# Side-chain changes in a nanobody against YxiS

The target is YxiS from Aneurinibacillus, or possibly one domain of it: MKEKKKVLEQKVTEIYKQDTNAMVLVFAQWCINHGLDPVSVYEEAYPEQTIPVELKSMLALTVPKEEAGDIALEMLMNVLLAFDNECLAAVVQQKAEAIKKR

The starting binder is a 122-residue nanobody: EVQLVESGGGLVQPGGSLRLSCAASGFTVSTLDTGWFRQAPGQEREFVALIRWRGGATDYEDSAKGRFTISRDNAKNTVYLQMNSLKPEDTGVYFCAARDTREPLGLIFQYWGQGTQVTVSS

Backbone model:
């Protein structure tokens, strides 16, 4: 049981590492699942940048949290770091810790 | 087995119209999210339009708003993309795709058609 879940999670992570749009979609959906605005979180990590076209496009593909499956923080962190998004990963970590304290 | 078959592509002049069809089999179109993506040569596949399984809500990429309309005909098990006021930058292969948002990889569109070519040129 634990081994099958871990293998599935690794497979999901590898798929999301293959595509910039998939990474952005997973990030945006994780924010929505936790009541966060993906644009605001992105702006916190990269205050000098304009919002990427990819983020705007992927917002249209997100779903309400009631329809989404769980997105593990560890999976999201691995995907963000695979694309060298250390600043965004740090902000995501901070938000996740703030949520956990509640 | 889920299958998606696109049709309706072709060559049109700027300002023209086309209606793309996506005939579905192996699922009922009201049970999965269905969308259209396009790919120009040398470009990544990009999102165009989505119709959601729950409630039939639609979303579009910015340049398609006001020009394109996605719709669903449950009786024919078919999704359409009506494309009006076509521009040369709309040129590309248009793919129909579906996803089951209830599954573990449900945010990713796992089912794809073969694509239909749309060319907009004078």
């Amino acid at each position: 049981m634990k081994e099958k879940k871990k293998v599935l999670e690794q497979k999901v992570t590898e798929i999301y590492k293959q595509d910039t749009n998939a990474m952005v979609l997973v990030f945006a959906q994780w924010c929505i699942n936790h009541g966060l605005d993906p644009v605001s979180v992105y702006e916190e990590a990269y205050p000098e940048q304009t919002i990427p076209v990819e983020l705007k496009s992927m917002l249209a593909l997100t779903v309400p949290k009631e329809e989404a499956g769980d997105i593990a923080l560890e999976m999201l962190m691995n995907v963000l770091l695979a694309f060298d998004n250390e600043c965004l990963a740090a902000v995501v970590q901070q938000k996740a810790e703030a949520i956990k304290k509640r | 087995e889920v299958q998606l078959v696109e049709s309706g592509g072709g060559l049109v002049q700027p300002g023209g119209s086309l209606r793309l069809s996506c005939a579905a089999s192996g699922f009922t179109v009201s049970t999965l999210d269905t969308g259209w993506f396009r790919q120009a040569p040398g470009q990544e596949r990009e999102f165009v339009a989505l119709i959601r399984w729950r409630g039939g809500a639609t979303d579009y990429e910015d340049s398609a708003k006001g020009r394109f309309t996605i719709s669903r005909d449950n009786a024919k098990n078919t999704v359409y993309l009506q494309m009006n006021s076509l521009k040369p930058e709309d040129t590309g292969v248009y793919f129909c795709a579906a996803r089951d948002t209830r599954e573990p990889l449900g945010l990713i569109f796992q089912y794809w058609g073969q694509g239909t070519q749309v060319t907009v040129s004078s």

The site combines target helices, which present Tyr16, Leu25 and Gln29, with a stretch running from Ala60 and Leu61 into a loop. The binder's CDR3 lies against the helices, while framework, CDR2 and CDR3 residues gather around target Leu61.

Numbering is sequential along each chain and follows no antibody scheme. All structures and binding changes here are computational predictions, not observations.

## E103D

Does E103D affect how the binder binds the target? It doesn't appear to in the prediction. Neither glutamate nor the shorter aspartate makes a steady target contact from this CDR3 position, so Glu103 stays.

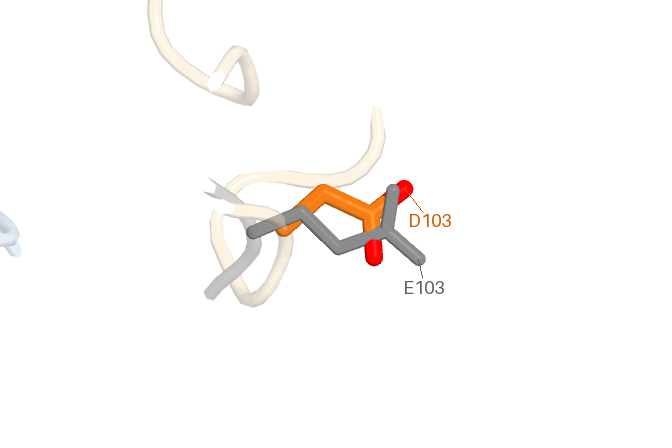
E103D is shown with the old side chain gray and the new one orange; target residues, blue in other close-ups, are too distant to draw. Here and below, any dashes link polar atoms that lie close in one sampled model; the discussion ignores those that don't recur across predictions.

## D59M

Does D59M weaken the interaction? No, predicted binding is essentially unaffected. Either side chain at this CDR2 position only grazes target Ala60. Nearby, binder Arg52 trades its hydrogen bonds to the target backbone for contact with target Val63 and a salt bridge to Glu67, perhaps an even exchange. Asp59 is retained.

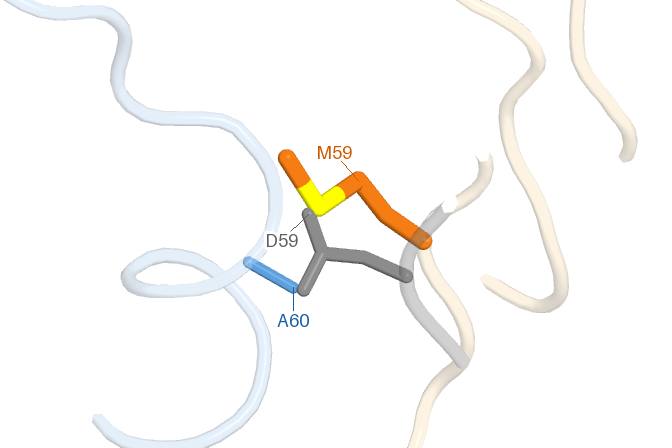
D59M is shown beside target Ala60.

## I108L

Should I108L be considered a gain-of-binding mutant? Yes, it is predicted to gain binding. In CDR3, Ile108 rests against target Ile15 and Tyr16, whereas leucine contacts Tyr16 and Ala22. Leucine is similarly hydrophobic but branches farther from the backbone, which may fit this helical surface better. This becomes the best design so far.

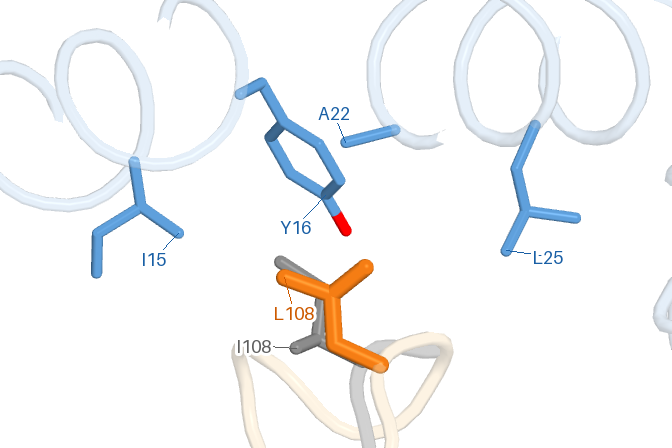
I108L is shown with target Ile15, Tyr16, Ala22 and Leu25.

## R99I

Does R99I make a difference to binding? It seems to: predicted binding weakens greatly. Arg99 in CDR3 donates a hydrogen bond to the backbone of target Leu61, which an isoleucine side chain cannot do. The mutant has no reliable placement on the target and is discarded.

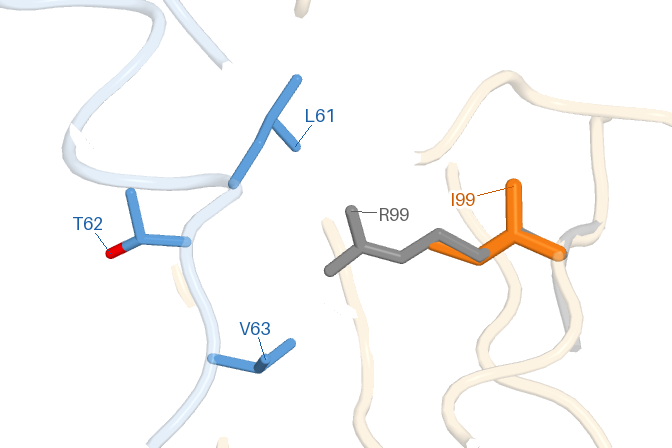
R99I is laid onto the earlier design's pose, beside target Leu61, Thr62 and Val63.

## R99G

Does R99G weaken the interaction? Yes, the modelled interaction is far weaker, and its geometry is again uncertain. Glycine has no side chain to clash, so the likelier problem in both mutants is losing the arginine and its bond to target Leu61. The binder keeps Arg99.

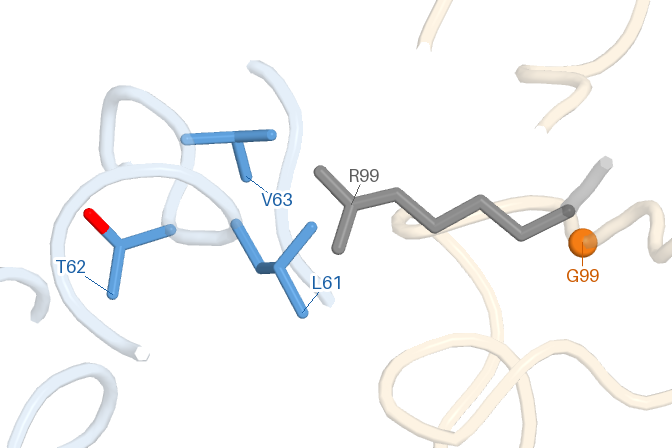
R99G is shown with target Leu61, Thr62 and Val63.

## T101L

Is T101L a gain-of-binding change? Yes, computed binding improves. Both threonine and leucine at this CDR3 position lie against target Val63. The partner is unchanged, but a larger nonpolar side chain may cover it better. T101L joins I108L in the best design so far.

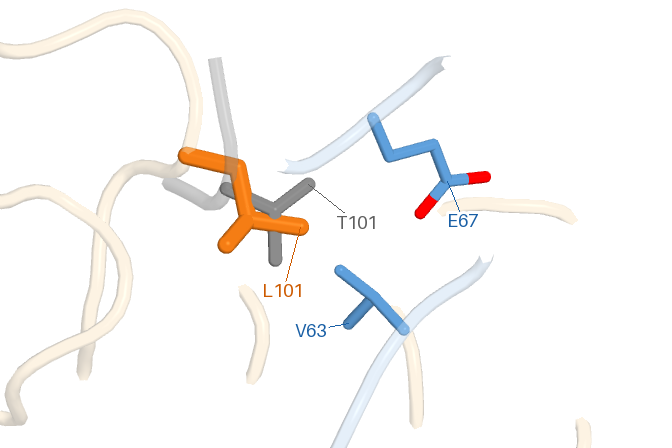
T101L is shown with target Val63 and Glu67.

## R54K+D59N+R99G

Does R54K+D59N+R99G affect binding? It seems to: predicted binding falls sharply. Beforehand, CDR2 residues Arg54 and Asp59 respectively brush target Glu67 and rest on Ala60; afterwards, no dependable complex emerges. R99G is damaging alone and could explain the loss, so the milder changes cannot be judged. None is kept.

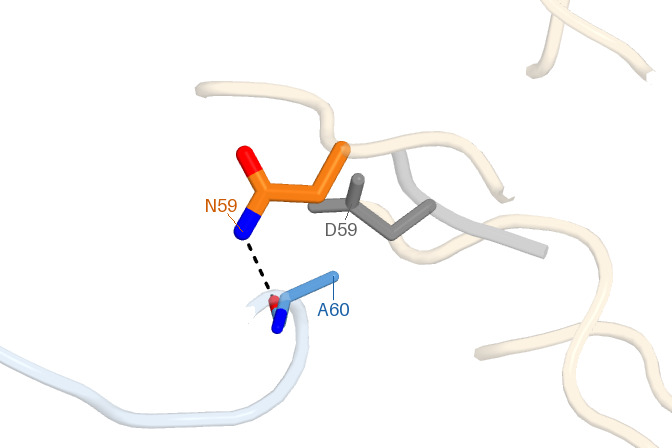
D59N is shown beside target Ala60.

## L101T+L107V

Does L101T+L107V weaken the interaction? No, the predicted interaction tightens. In CDR3, the smaller Val107 keeps leucine's contacts with target Leu25 and Gln29, and the binder shifts position. Its restored Thr101 still touches target Val63 and now hydrogen-bonds to the backbone at Glu67 and Gly69. Binder Leu105 gains contact with target Ile71 and a backbone-to-backbone bond with Asp70.

This new best design so far differs from the I108L mutant only by L107V, which suggests that valine lets CDR3 settle against the target loop.

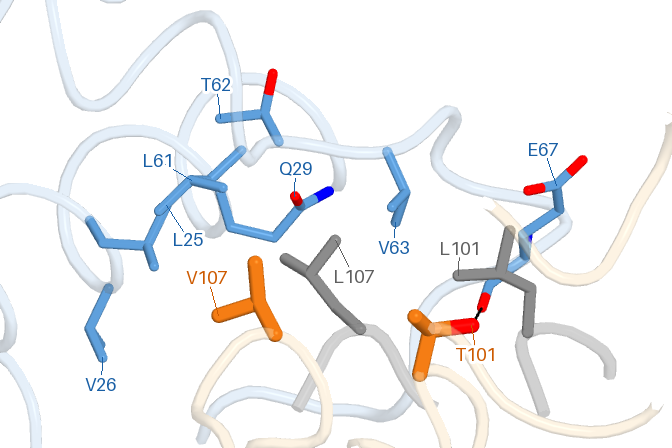
L101T+L107V is shown with target residues including Leu25, Gln29, Val63 and Glu67.

## R99M+R102L+Y111D

Should R99M+R102L+Y111D count as a gain-of-binding mutant? No, it loses heavily in predicted binding. In the unchanged CDR3, Arg102 only skims target Glu67 through Gly69, and Tyr111 has no lasting contact. The mutant cannot be placed confidently and is dropped. Methionine's inability to replace the bond from binder Arg99 to target Leu61 is a plausible cause, though it is not isolated.

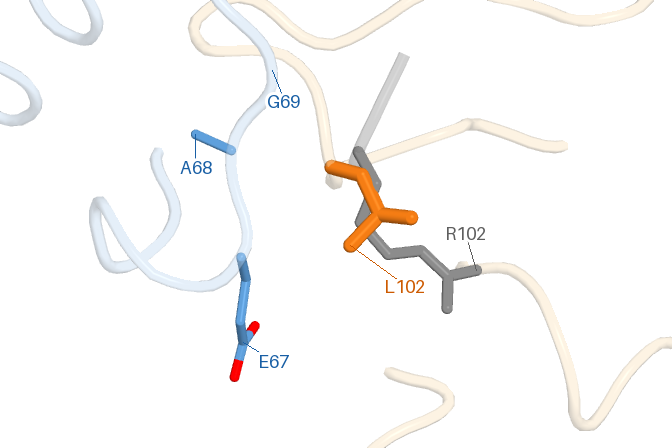
R102L is laid onto the earlier design's pose, near target Glu67, Ala68 and Gly69.

## E103D+P104W+V107L

Does E103D+P104W+V107L alter binding? It seems to: modelled binding becomes much weaker. Binder Glu103 by now forms a salt bridge with target Lys4, which aspartate loses. Trp104 reaches target Val12, but replaces a lightly contacting proline that may shape CDR3. Leu107 restores the earlier bulk against target Leu25 and Gln29.

Elsewhere, binder Leu50 leaves target Leu61, and binder Thr101 loses its bond to target Glu67. The changes may jointly unseat the loop, and all are set aside.

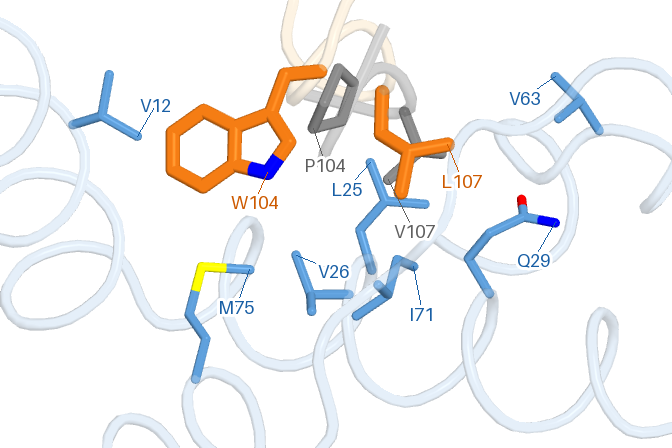
P104W and V107L are shown with target residues including Val12, Leu25 and Gln29.

## W53K

Does W53K weaken the interaction? No, the computed interaction is about the same. Tryptophan and lysine at this CDR2 position both make only glancing contact with target Glu67. Binder Arg54 loses its salt bridge to that residue at little apparent cost. The change is not adopted here.

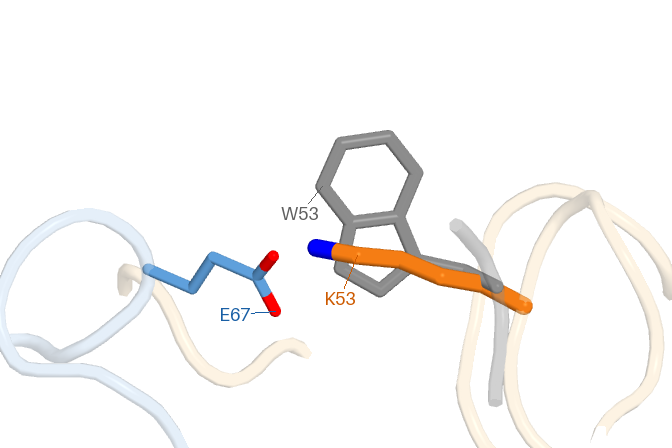
W53K is shown beside target Glu67.

## W53K+E103L+L105N

Is W53K+E103L+L105N a gain-of-binding mutant? Yes, it is expected to bind better. Binder Lys53 remains peripheral, while Leu103 gives up the salt bridge to target Lys4 and brushes Gly69 and Asp70. Binder Asn105 keeps the backbone bond to target Asp70 but loses leucine's contacts with Val26, Ile71 and Met75.

These contacts do not explain the gain. W53K alone is neutral, which points toward the CDR3 changes without separating them. All three enter the best design so far.

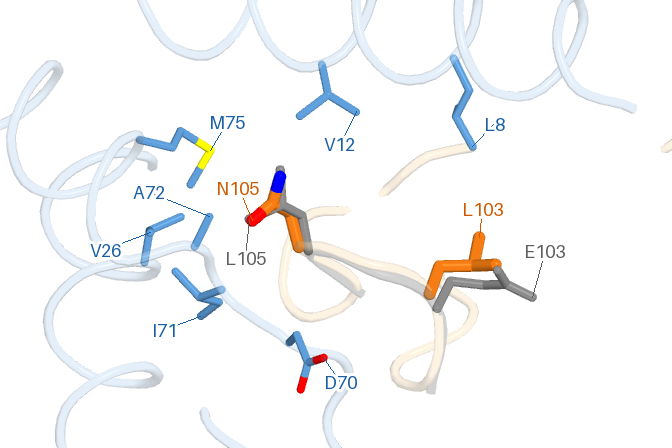
E103L and L105N are shown with target residues including Val26, Asp70, Ile71 and Met75.

## L103Y+P104K+V107Y

Does L103Y+P104K+V107Y influence binding? It seems to: predicted binding drops steeply. Binder Tyr103 has no steady partner, and Lys104 only grazes target Asp70. Binder Tyr107 extends beyond target Leu25 and Gln29 to Val26, Val63, Ala68 and Ile71, while binder Thr101 loses its packing and hydrogen bonds. The large ring may crowd that threonine off the target loop, so extra contacts need not help. The mutant is discarded.

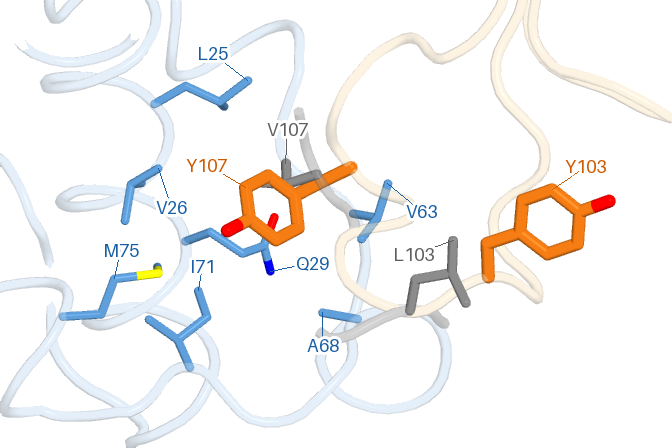
L103Y and V107Y are shown with target residues including Leu25, Gln29, Val63 and Ile71.

## D33V+R52Q

Does D33V+R52Q weaken the interaction? Yes, severely in the prediction, leaving no trustworthy bound arrangement. Asp33 in CDR1 scarcely meets target Val63, whereas binder Arg52 hydrogen-bonds to the backbone of target Ala60 and Thr62. The shorter, uncharged glutamine may fail to reach, though D33V could also contribute. Neither is kept.

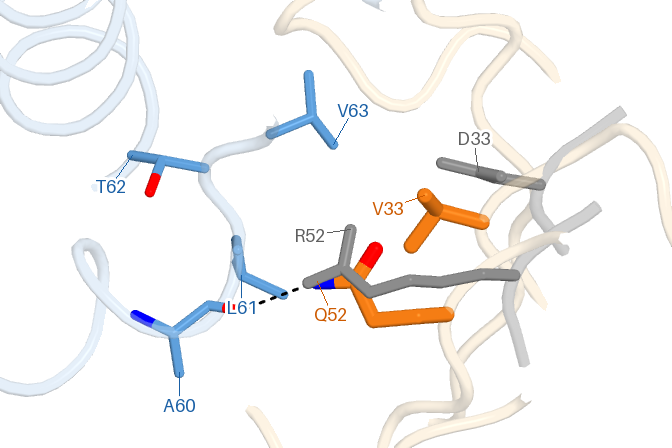
D33V+R52Q is shown with target Ala60, Leu61, Thr62 and Val63.

## D59V+R99I+T101H

Should D59V+R99I+T101H be considered a gain-of-binding mutant? No, computed binding is far weaker. Binder Asp59 hardly contacts target Ala60, but Arg99 and Thr101 both bond to the target backbone. The mutant's placement is too uncertain to assign new contacts, and R99I alone could account for the loss. The best design so far stands.

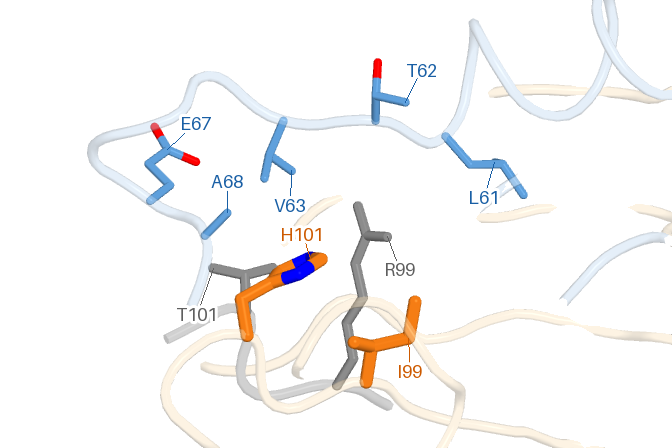
R99I and T101H are shown with target residues including Leu61, Val63 and Glu67.

## K53N+R99Y+N105D

Does K53N+R99Y+N105D affect binding? It seems to: predicted binding weakens greatly, and no convincing complex forms. Binder Lys53 has little contact to lose. Tyrosine probably cannot reproduce the bond from binder Arg99 to target Leu61, and binder Asp105 might repel target Asp70. The effects cannot be separated, and none of the changes is carried forward.

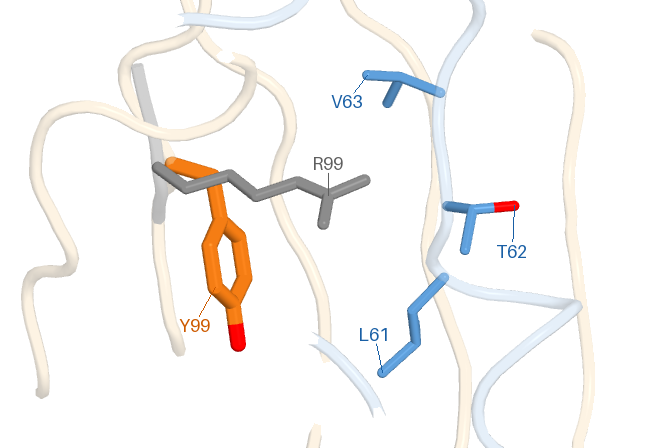
R99Y is laid onto the earlier design's pose, beside target Leu61, Thr62 and Val63.

## W53K+E103L+L105N+L107V+I108L

The best design overall carries these five changes and is predicted to bind far better than the start, in a confidently modelled complex.

Its sequence is: EVQLVESGGGLVQPGGSLRLSCAASGFTVSTLDTGWFRQAPGQEREFVALIRKRGGATDYEDSAKGRFTISRDNAKNTVYLQMNSLKPEDTGVYFCAARDTRLPNGVLFQYWGQGTQVTVSS

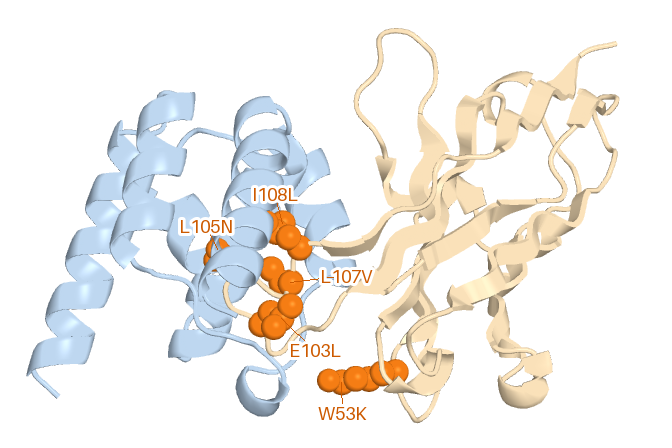
The whole final complex shows the target in pale blue and the binder in pale orange, with side chains that differ from the start as orange spheres.

## What does YxiS want from a binder?

The predictions favor a binder that surrounds target Leu61 with hydrophobic side chains, here Phe37, Phe47 and Leu50, and bonds to the nearby backbone through arginines. Binder Arg99 has the clearest support, since every mutant lacking it fares far worse. The case for binder Arg52 rests on a paired change.

Against the target helices, they favor a compact valine at binder position 107 and leucine at 108. With that valine, binder Thr101 and the backbone of Asn105 hydrogen-bond along the target loop from Glu67 to Asp70. Binder positions 53, 59 and 103 tolerate some variation, and salt bridges to target Lys4 and Glu67 appear dispensable.

The predictions argue against replacing Arg99, and probably Arg52, and against combinations that add bulk at binder positions 104 and 107 at the expense of Thr101's hold on the target loop.